# Mutations in a minibinder against a JAB domain-containing protein

The target is a JAB domain-containing protein from Alteromonadales: MISFKSEDSDIRISFSAEAMNTLSSYRQTGTKTEAGGLLFAEQLYSDVIEIKCVTTPSKLDLRSRFGFKPNKRAAQKTINKFFDEGFHYIGDWHSHSQDTPIPSPKDIKTIKDIFHKSKHHLNYLVLVILSSNNDFSKTYIALTDGKDIFPCHPYTL

The starting minibinder has 77 residues: QSKNSIVKSEDDANSKATYYESSPDTLADIIEDVEDALEFIGDAIEEARNAGDEEEEEYLRIIQDNLEALLALLQSQ

The two are predicted to dock like this:
């Protein structure tokens, strides 16, 4: 089991087997377009946050080989559905065609914009960028409080 | 606020998020959404052009034309 840890907080991020399997089907190789979606956890009042569910691209999302833009209304419908099932939105994911992904300046601006322009009670949003490599420890994970980006790093117990 | 947890309190953990919260959907809000989509598409077209990806560029320009037509319709209201 792989987990990710922020240096700036006690928050630890893990993924359910279901979430990892869903993400693995969307690794961006060759000429594929970027994929993306939303991240959901069941328990938020904890030092350990398990990303229990992730969503996949909706028909209304905009996708290119170089970018992913979720449709706001489709995203809200998904948030409402998952909330009724006991799952809480905590951030966004998308794919990169890189072995060791890093967020672009646009990726950073986007997650900060979501933090400021969304109604939520979170101290942080989670940004996940899926690697093209099938080694899940290559996944980029960061937390943002809307002002700064706090990368997380893989660790094992 | 606590920097050691993803939420401030247990009560906050049970609150539903509103993705990109704004005023009630107005014509102006819908126009802004289409303008944002056009910005994304314009950036993607430029990236495809810089990569020499003619197939991707052609695909994206079709989407751009449709969004521009939609924007013109909305602005005529």
């Amino acid at each position: 089991m792989i987990s990710f840890k922020s240096e700036d907080s006690d928050i630890r991020i893990s993924f359910s087997a279901e979430a990892m399997n869903t993400l693995s089907s969307y690794r961006q190789t060759g000429t594929k377009t970027e994929a993306g979606g939303l991240l959901f956890a069941e328990q938020l009042y904890s030092d350990v946050i398990e990303i229990k569910c992730v969503t996949t691209p909706s028909k209304l999302d905009l996708r290119s080989r170089f970018g992913f833009k979720p449709n706001k209304r489709a995203a809200q419908k998904t948030i409402n559905k998952f909330f009724d099932e006991g799952f809480h939105y905590i951030g966004d994911w998308h794919s990169h065609s890189q072995d060791t992904p890093i967020p672009s300046p646009k990726d950073i601006k986007t997650i900060k914009d979501i933090f400021h322009k969304s109604k939520h009670h979170l101290n942080y949003l989670v940004l996940v960028i899926l690697s093209s490599n099938n080694d899940f420890s290559k996944t980029y994970i960061a937390l943002t409080d809307g002002k700064d980006i706090f990368p997380c790093h893989p660790y094992t117990l | 606020q606590s920097k050691n947890s993803i939420v401030k309190s247990e009560d906050d953990a049970n609150s539903k998020a509103t993705y990109y919260e704004s005023s009630p959907d107005t014509l102006a809000d819908i126009i802004e959404d289409v303008e944002d989509a056009l910005e994304f598409i314009g950036d993607a077209i430029e990236e495809a052009r810089n990569a020499g990806d003619e197939e991707e560029e052609e695909y994206l320009r079709i989407i751009q034309d449709n969004l521009e037509a939609l924007l013109a319709l909305l602005q005529s209201q």

The site has three parts. Binder I6 lies in a hydrophobic patch formed by target L44, I49, I90 and Y124. Further along the same binder loop, Y19 nestles among target L38, I79, Y89 and I114. The binder's two helices cover target residues L62 to K69.

All structures and effects described here are computed rather than measured, with each effect obtained by comparing predicted interfaces. Each design is made from the baseline, the best design so far.

## A13Q/A37L

Binder loop residue A13 makes a backbone hydrogen bond to target H88, while A37, in helix 1, grazes target L62 and K69. Predicted affinity is essentially unchanged. Q13 adds hydrogen bonds to target Q43, L44 and Y45, and L37 packs more closely, to no evident benefit.

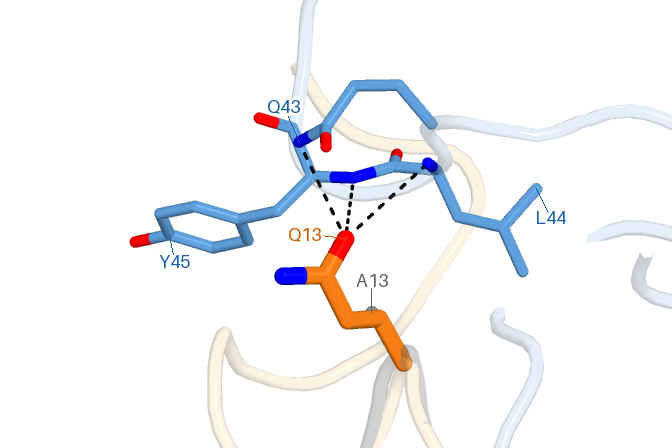
A13Q beside target Q43, L44 and Y45, with the old side chain gray, the new one orange and target residues blue. Here and below, any dashes link polar atoms that lie close in one sampled model; a bond that most other predictions lack is treated as absent in the text.

## E10D/F40M/D53Q/L60S

Binder E10 touches target Y45, F40 lies across target L62 and G67 to K69, D53 pairs with target R65, and L60 meets target S64. The design ranks lower. Its placement is too uncertain to read contacts from, and no single mutation can be blamed.

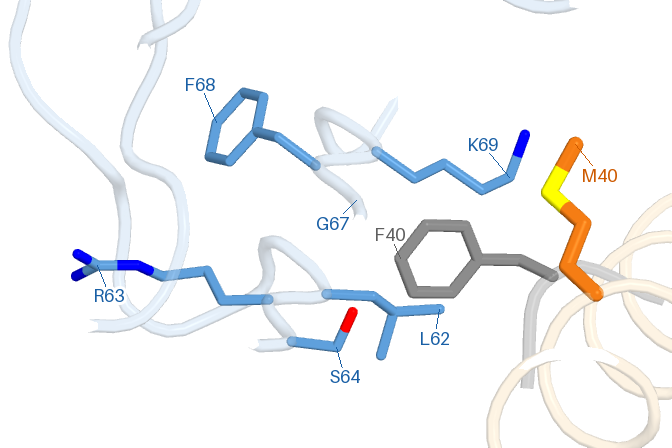
F40M, laid onto the earlier design's pose, with target L62, R63, S64, G67, F68 and K69.

## S9P

Binder loop residue S9 only brushes target Y45. The mutation is predicted to be harmless. Proline remains just as peripheral, suggesting that the loop tolerates a stiffer backbone here.

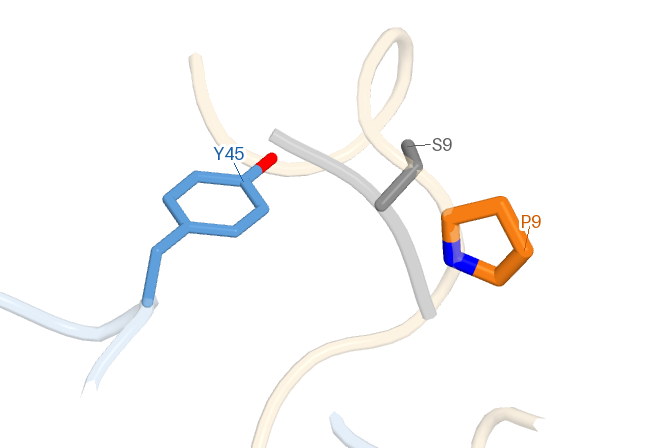
S9P beside target Y45.

## K8R/A51H

Binder K8 skims target H121 and N123, and A51, in helix 1, rests on target F66. The predicted effect is neutral. Both replacements keep these contacts without finding new partners.

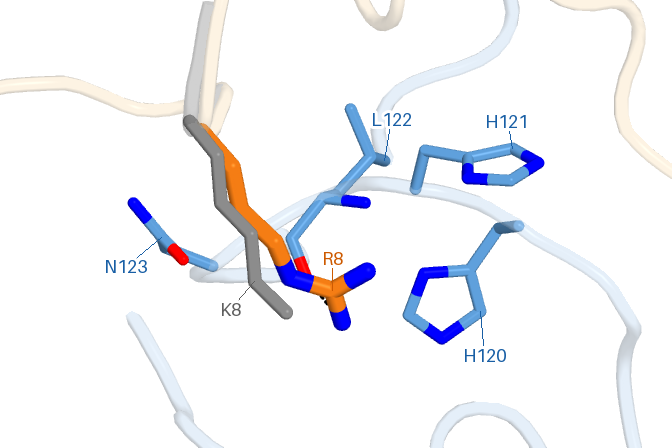
K8R with target H120 to N123.

## V7S/S15T

In the binder loop, V7 contacts target L44 and Y45, and S15 contacts target H121. The ranking hardly moves. T15 keeps its partner, while S7 loses target Y45 but gains a possibly compensating backbone hydrogen bond with L44.

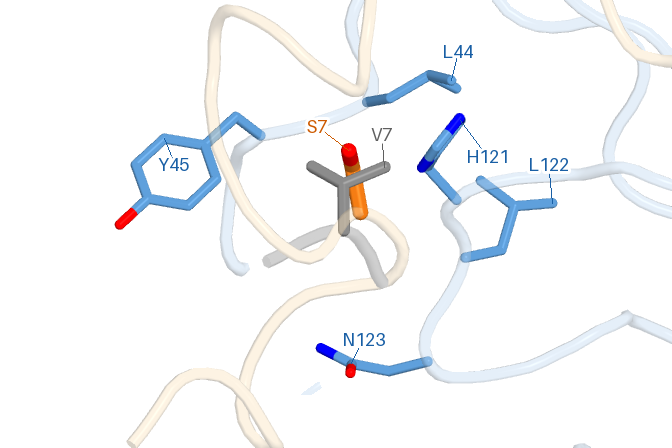
V7S with target L44, Y45 and H121 to N123.

## A44M

Binder A44, in helix 1, scarcely reaches target S64. With methionine, the modelled interaction gets stronger, and this design becomes the baseline. M44 lies against target S64, F66 and G67, probably filling space that alanine leaves empty. That appears to outweigh the backbone hydrogen bonds lost at binder S2 and K3.

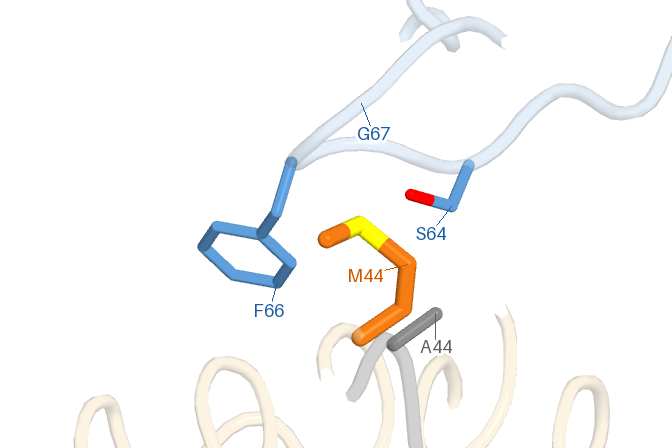
A44M with target S64, F66 and G67.

## A48R/A51D

Both of these helix 1 alanines sit against target F66. Predicted affinity is much lower. Neither replacement holds a stable contact, and binder D43 loses its salt bridge to target K106. Larger, charged side chains probably fit poorly against the aromatic ring.

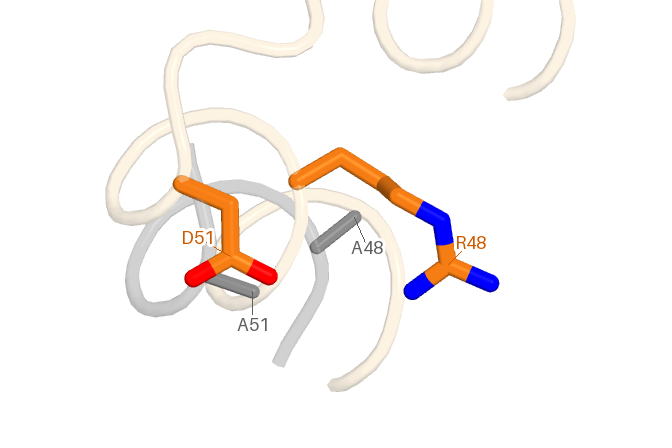
A48R and A51D, with the old binder laid onto the new pose and no target residue near enough to draw.

## S9K/Y20F/F40L/L60I

Binder S9 grazes target Y45, and Y20 contacts target K72, D113, I114 and K117. F40 spans target L62 and G67 to K69, while L60 touches target S64. The predicted effect is strongly negative. F20 and I60 preserve their contacts and K9 has no lasting partner, while L40 retains only target K69. Losing the broad ring at position 40 is the likeliest cause, although this design does not isolate it.

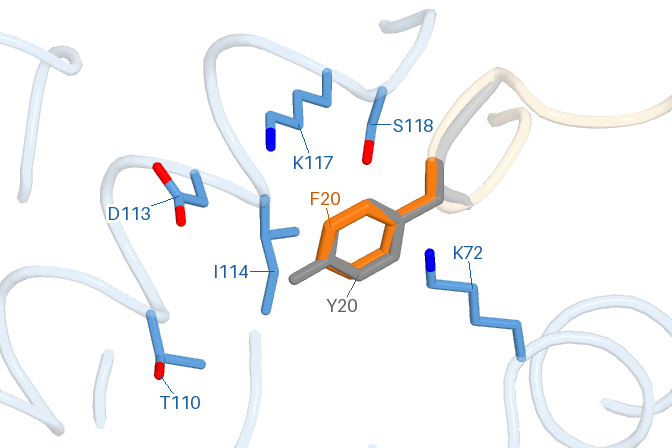
Y20F with target K72, T110, D113, I114, K117 and S118.

## I6K

In this baseline, binder I6 touches target I49 and shares a backbone hydrogen bond with N123. The design ranks about the same. K6 still bonds to target N123 through its backbone, but packing by binder residues 6 and 7 disappears. The contacts do not explain why this costs so little.

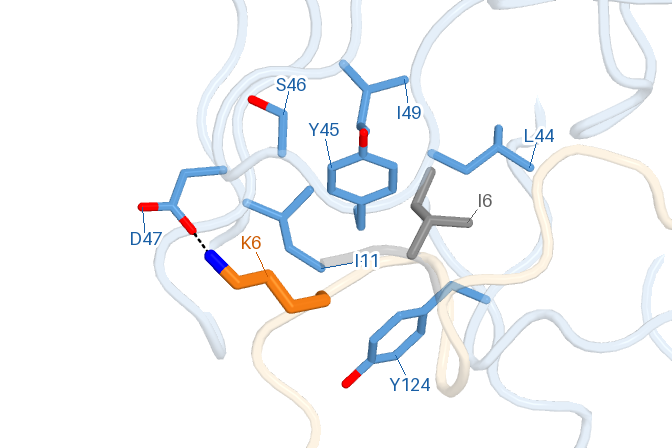
I6K with target I11, L44 to D47, I49 and Y124.

## Y20A/E21M

Binder Y20 leans on target K72, D113, I114 and K117, and E21 runs along target K117 to K119. The modelled interaction holds steady. A20 packs against target K72 alone and M21 against K117, yet both backbone hydrogen bonds survive. The main chain may matter more here than the side chains.

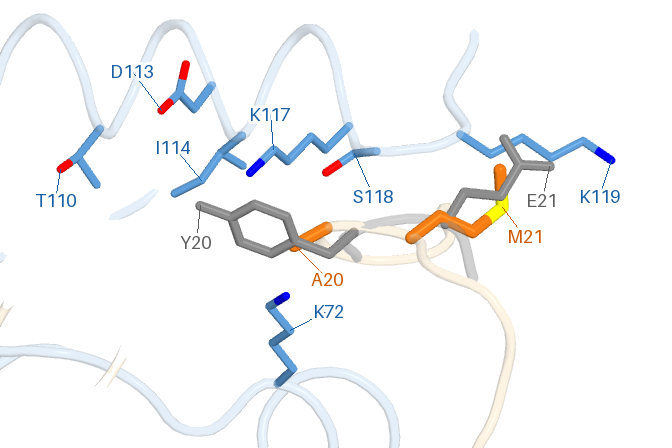
Y20A and E21M with target K72, T110, D113, I114 and K117 to K119.

## K16R

Binder loop residue K16 hydrogen-bonds to target N80 and rests on F83. Predicted affinity stays level. Arginine, also a long hydrogen-bond donor, reproduces both contacts.

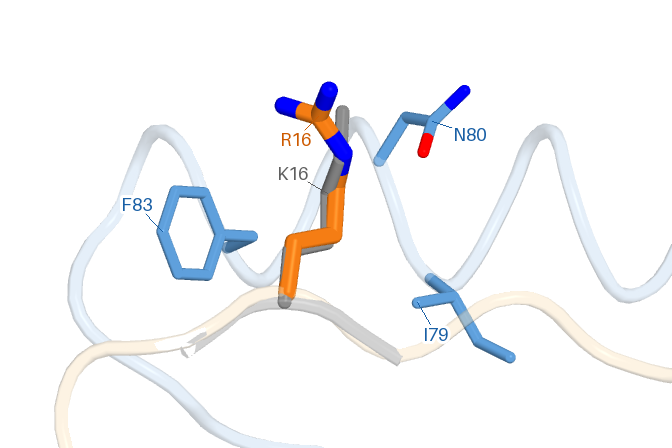
K16R with target I79, N80 and F83.

## N4F/V7L/A37Q/E47L

In the binder loop, N4 touches target D10, and V7 touches target L44 and Y45. In helix 1, A37 skims target L62 and K69, and E47 lies on target F66. Predicted affinity is higher, and all four mutations join A44M in the baseline.

F4 only brushes target I11, L7 keeps target L44, Q37 settles against target L62, and L47 stays on target F66. Leucine plausibly suits that ring better than glutamate does, but the individual contributions cannot be separated.

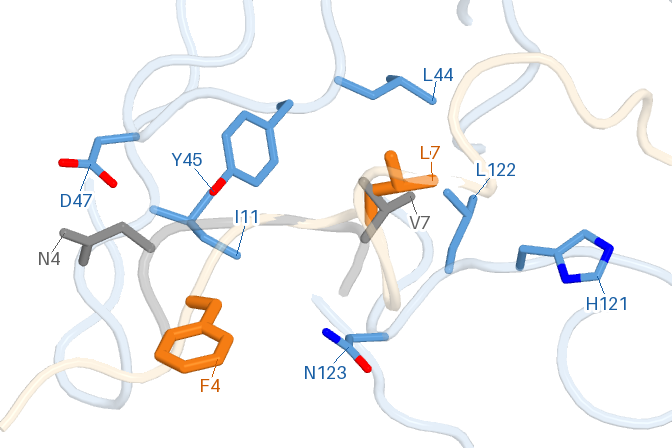
V7L and N4F with target I11, L44, Y45, D47 and H121 to N123.

## K3W/M44H

Binder K3 lightly touches target S9 and Y124, while M44 covers target S64, F66 and G67. The pair is predicted to be harmful. W3 finds no stable partner, H44 loses target G67, and binder A48 and A51 leave target F66. A rigid, polar ring may fit here less well than flexible methionine, though K3W could contribute.

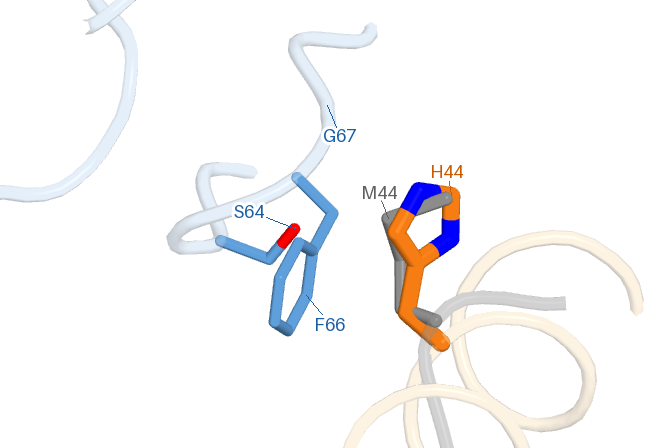
M44H with target S64, F66 and G67.

## F40M

Binder F40 lies over target L62, G67, F68 and K69. The modelled interaction gets far weaker. M40 keeps only target G67 and K69, and binder M44 loses target S64 and F66. This single mutation suggests that the aromatic ring both covers the target strands and positions its neighbours, consistent with the earlier designs that replace it.

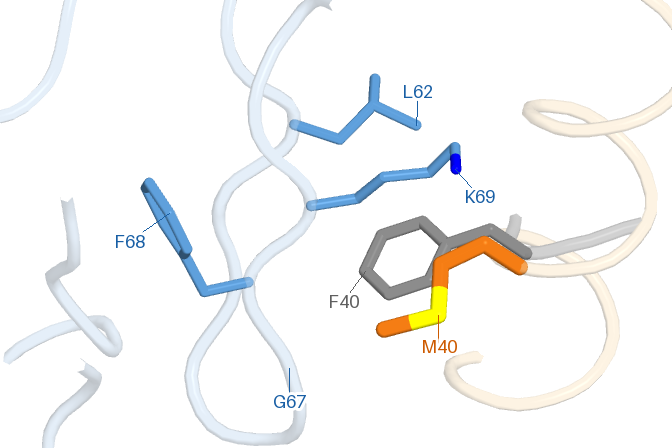
F40M with target L62, G67, F68 and K69.

## I6K/D29Q

Binder I6 now occupies the patch of target L44, I49, I90 and Y124, whereas D29, in helix 1, has no consistent partner. The predicted effect is positive, and both mutations enter the baseline.

Q29 remains unengaged, but the binder's N-terminal segment shifts. K6 moves to target H121 and N123, F4 takes over the hydrophobic patch, and S2 hydrogen-bonds to the backbone of target L44 and S46. Having F4 available to fill the patch may explain the contrast with the earlier, neutral I6K, although an effect of D29Q cannot be excluded.

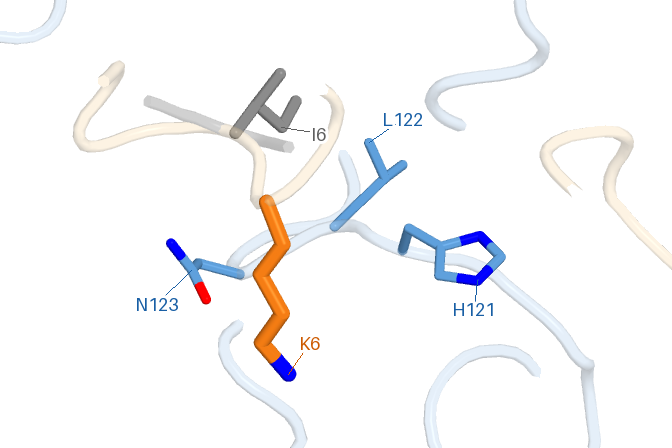
I6K with target H121 to N123, the old binder laid onto the new pose.

## F4Y/Y20P/M44Y/L47M

Binder F4 fills the hydrophobic patch, and Y20 contacts target K72, I114, K117 and S118. M44 and L47 both meet target F66. The design ranks far lower. Y4 retains only target N123 and Y124, P20 loses the backbone hydrogen bond to target S118, and Y44 leaves target F66, which M47 still touches. A hydroxyl that resists burial, proline's missing amide hydrogen and extra bulk at position 44 are all plausible causes.

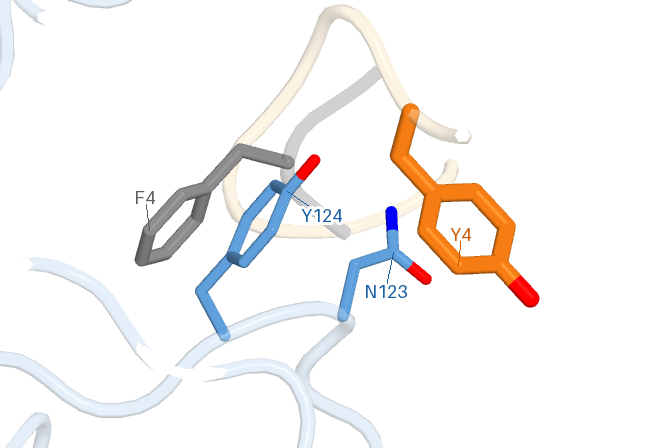
F4Y with target N123 and Y124, the old binder laid onto the new pose.

## K16R/Y20L

Binder K16 engages target N80 and F83, and Y20 lies against target K72, I114 and K117. Together the mutations are predicted to be harmless. Both replacements preserve these contacts and L20 keeps the backbone bond to target S118, again suggesting that position 20 needs no aromatic ring.

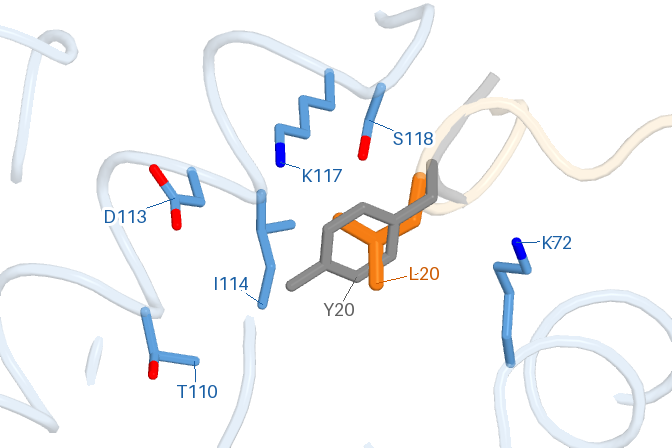
Y20L with target K72, T110, D113, I114, K117 and S118.

## N4F/I6K/V7L/D29Q/A37Q/A44M/E47L

The best design carries these seven mutations, and its predicted affinity is far higher than that of the starting design, with a confidently modelled interface.

Its sequence is: QSKFSKLKSEDDANSKATYYESSPDTLAQIIEDVEDQLEFIGDMIELARNAGDEEEEEYLRIIQDNLEALLALLQSQ

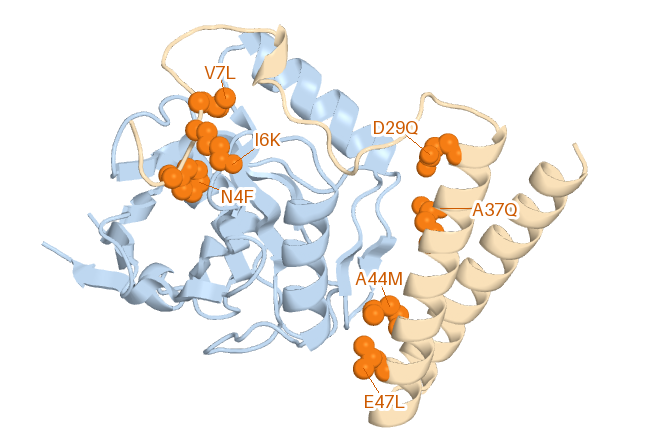
The final complex, with the target pale blue, the binder pale orange and side chains that differ from the start as orange spheres.

Along target L62 to K69, the predictions favor a nonpolar helical face on the binder: phenylalanine at 40 and methionine at 44, each supported by a single mutation, then, less certainly, leucine at 47 and alanines at 48 and 51. Acidic binder residues surround this face and pair with target R65, K72, R73 and K106.

In the binder loop, they favor phenylalanine at 4 in the hydrophobic patch, accompanied by lysine at 6, and backbone hydrogen bonds along target K117 to N123. Binder position 16 accepts lysine or arginine, and position 20 tolerates smaller side chains. Binder Y19 packs extensively and hydrogen-bonds to target D92, but no mutation tests it.

The predictions argue against removing the ring at binder position 40. On the weaker evidence of combined mutations, they also disfavor charges at 48 and 51, histidine or tyrosine at 44, tyrosine at 4 and proline at 20.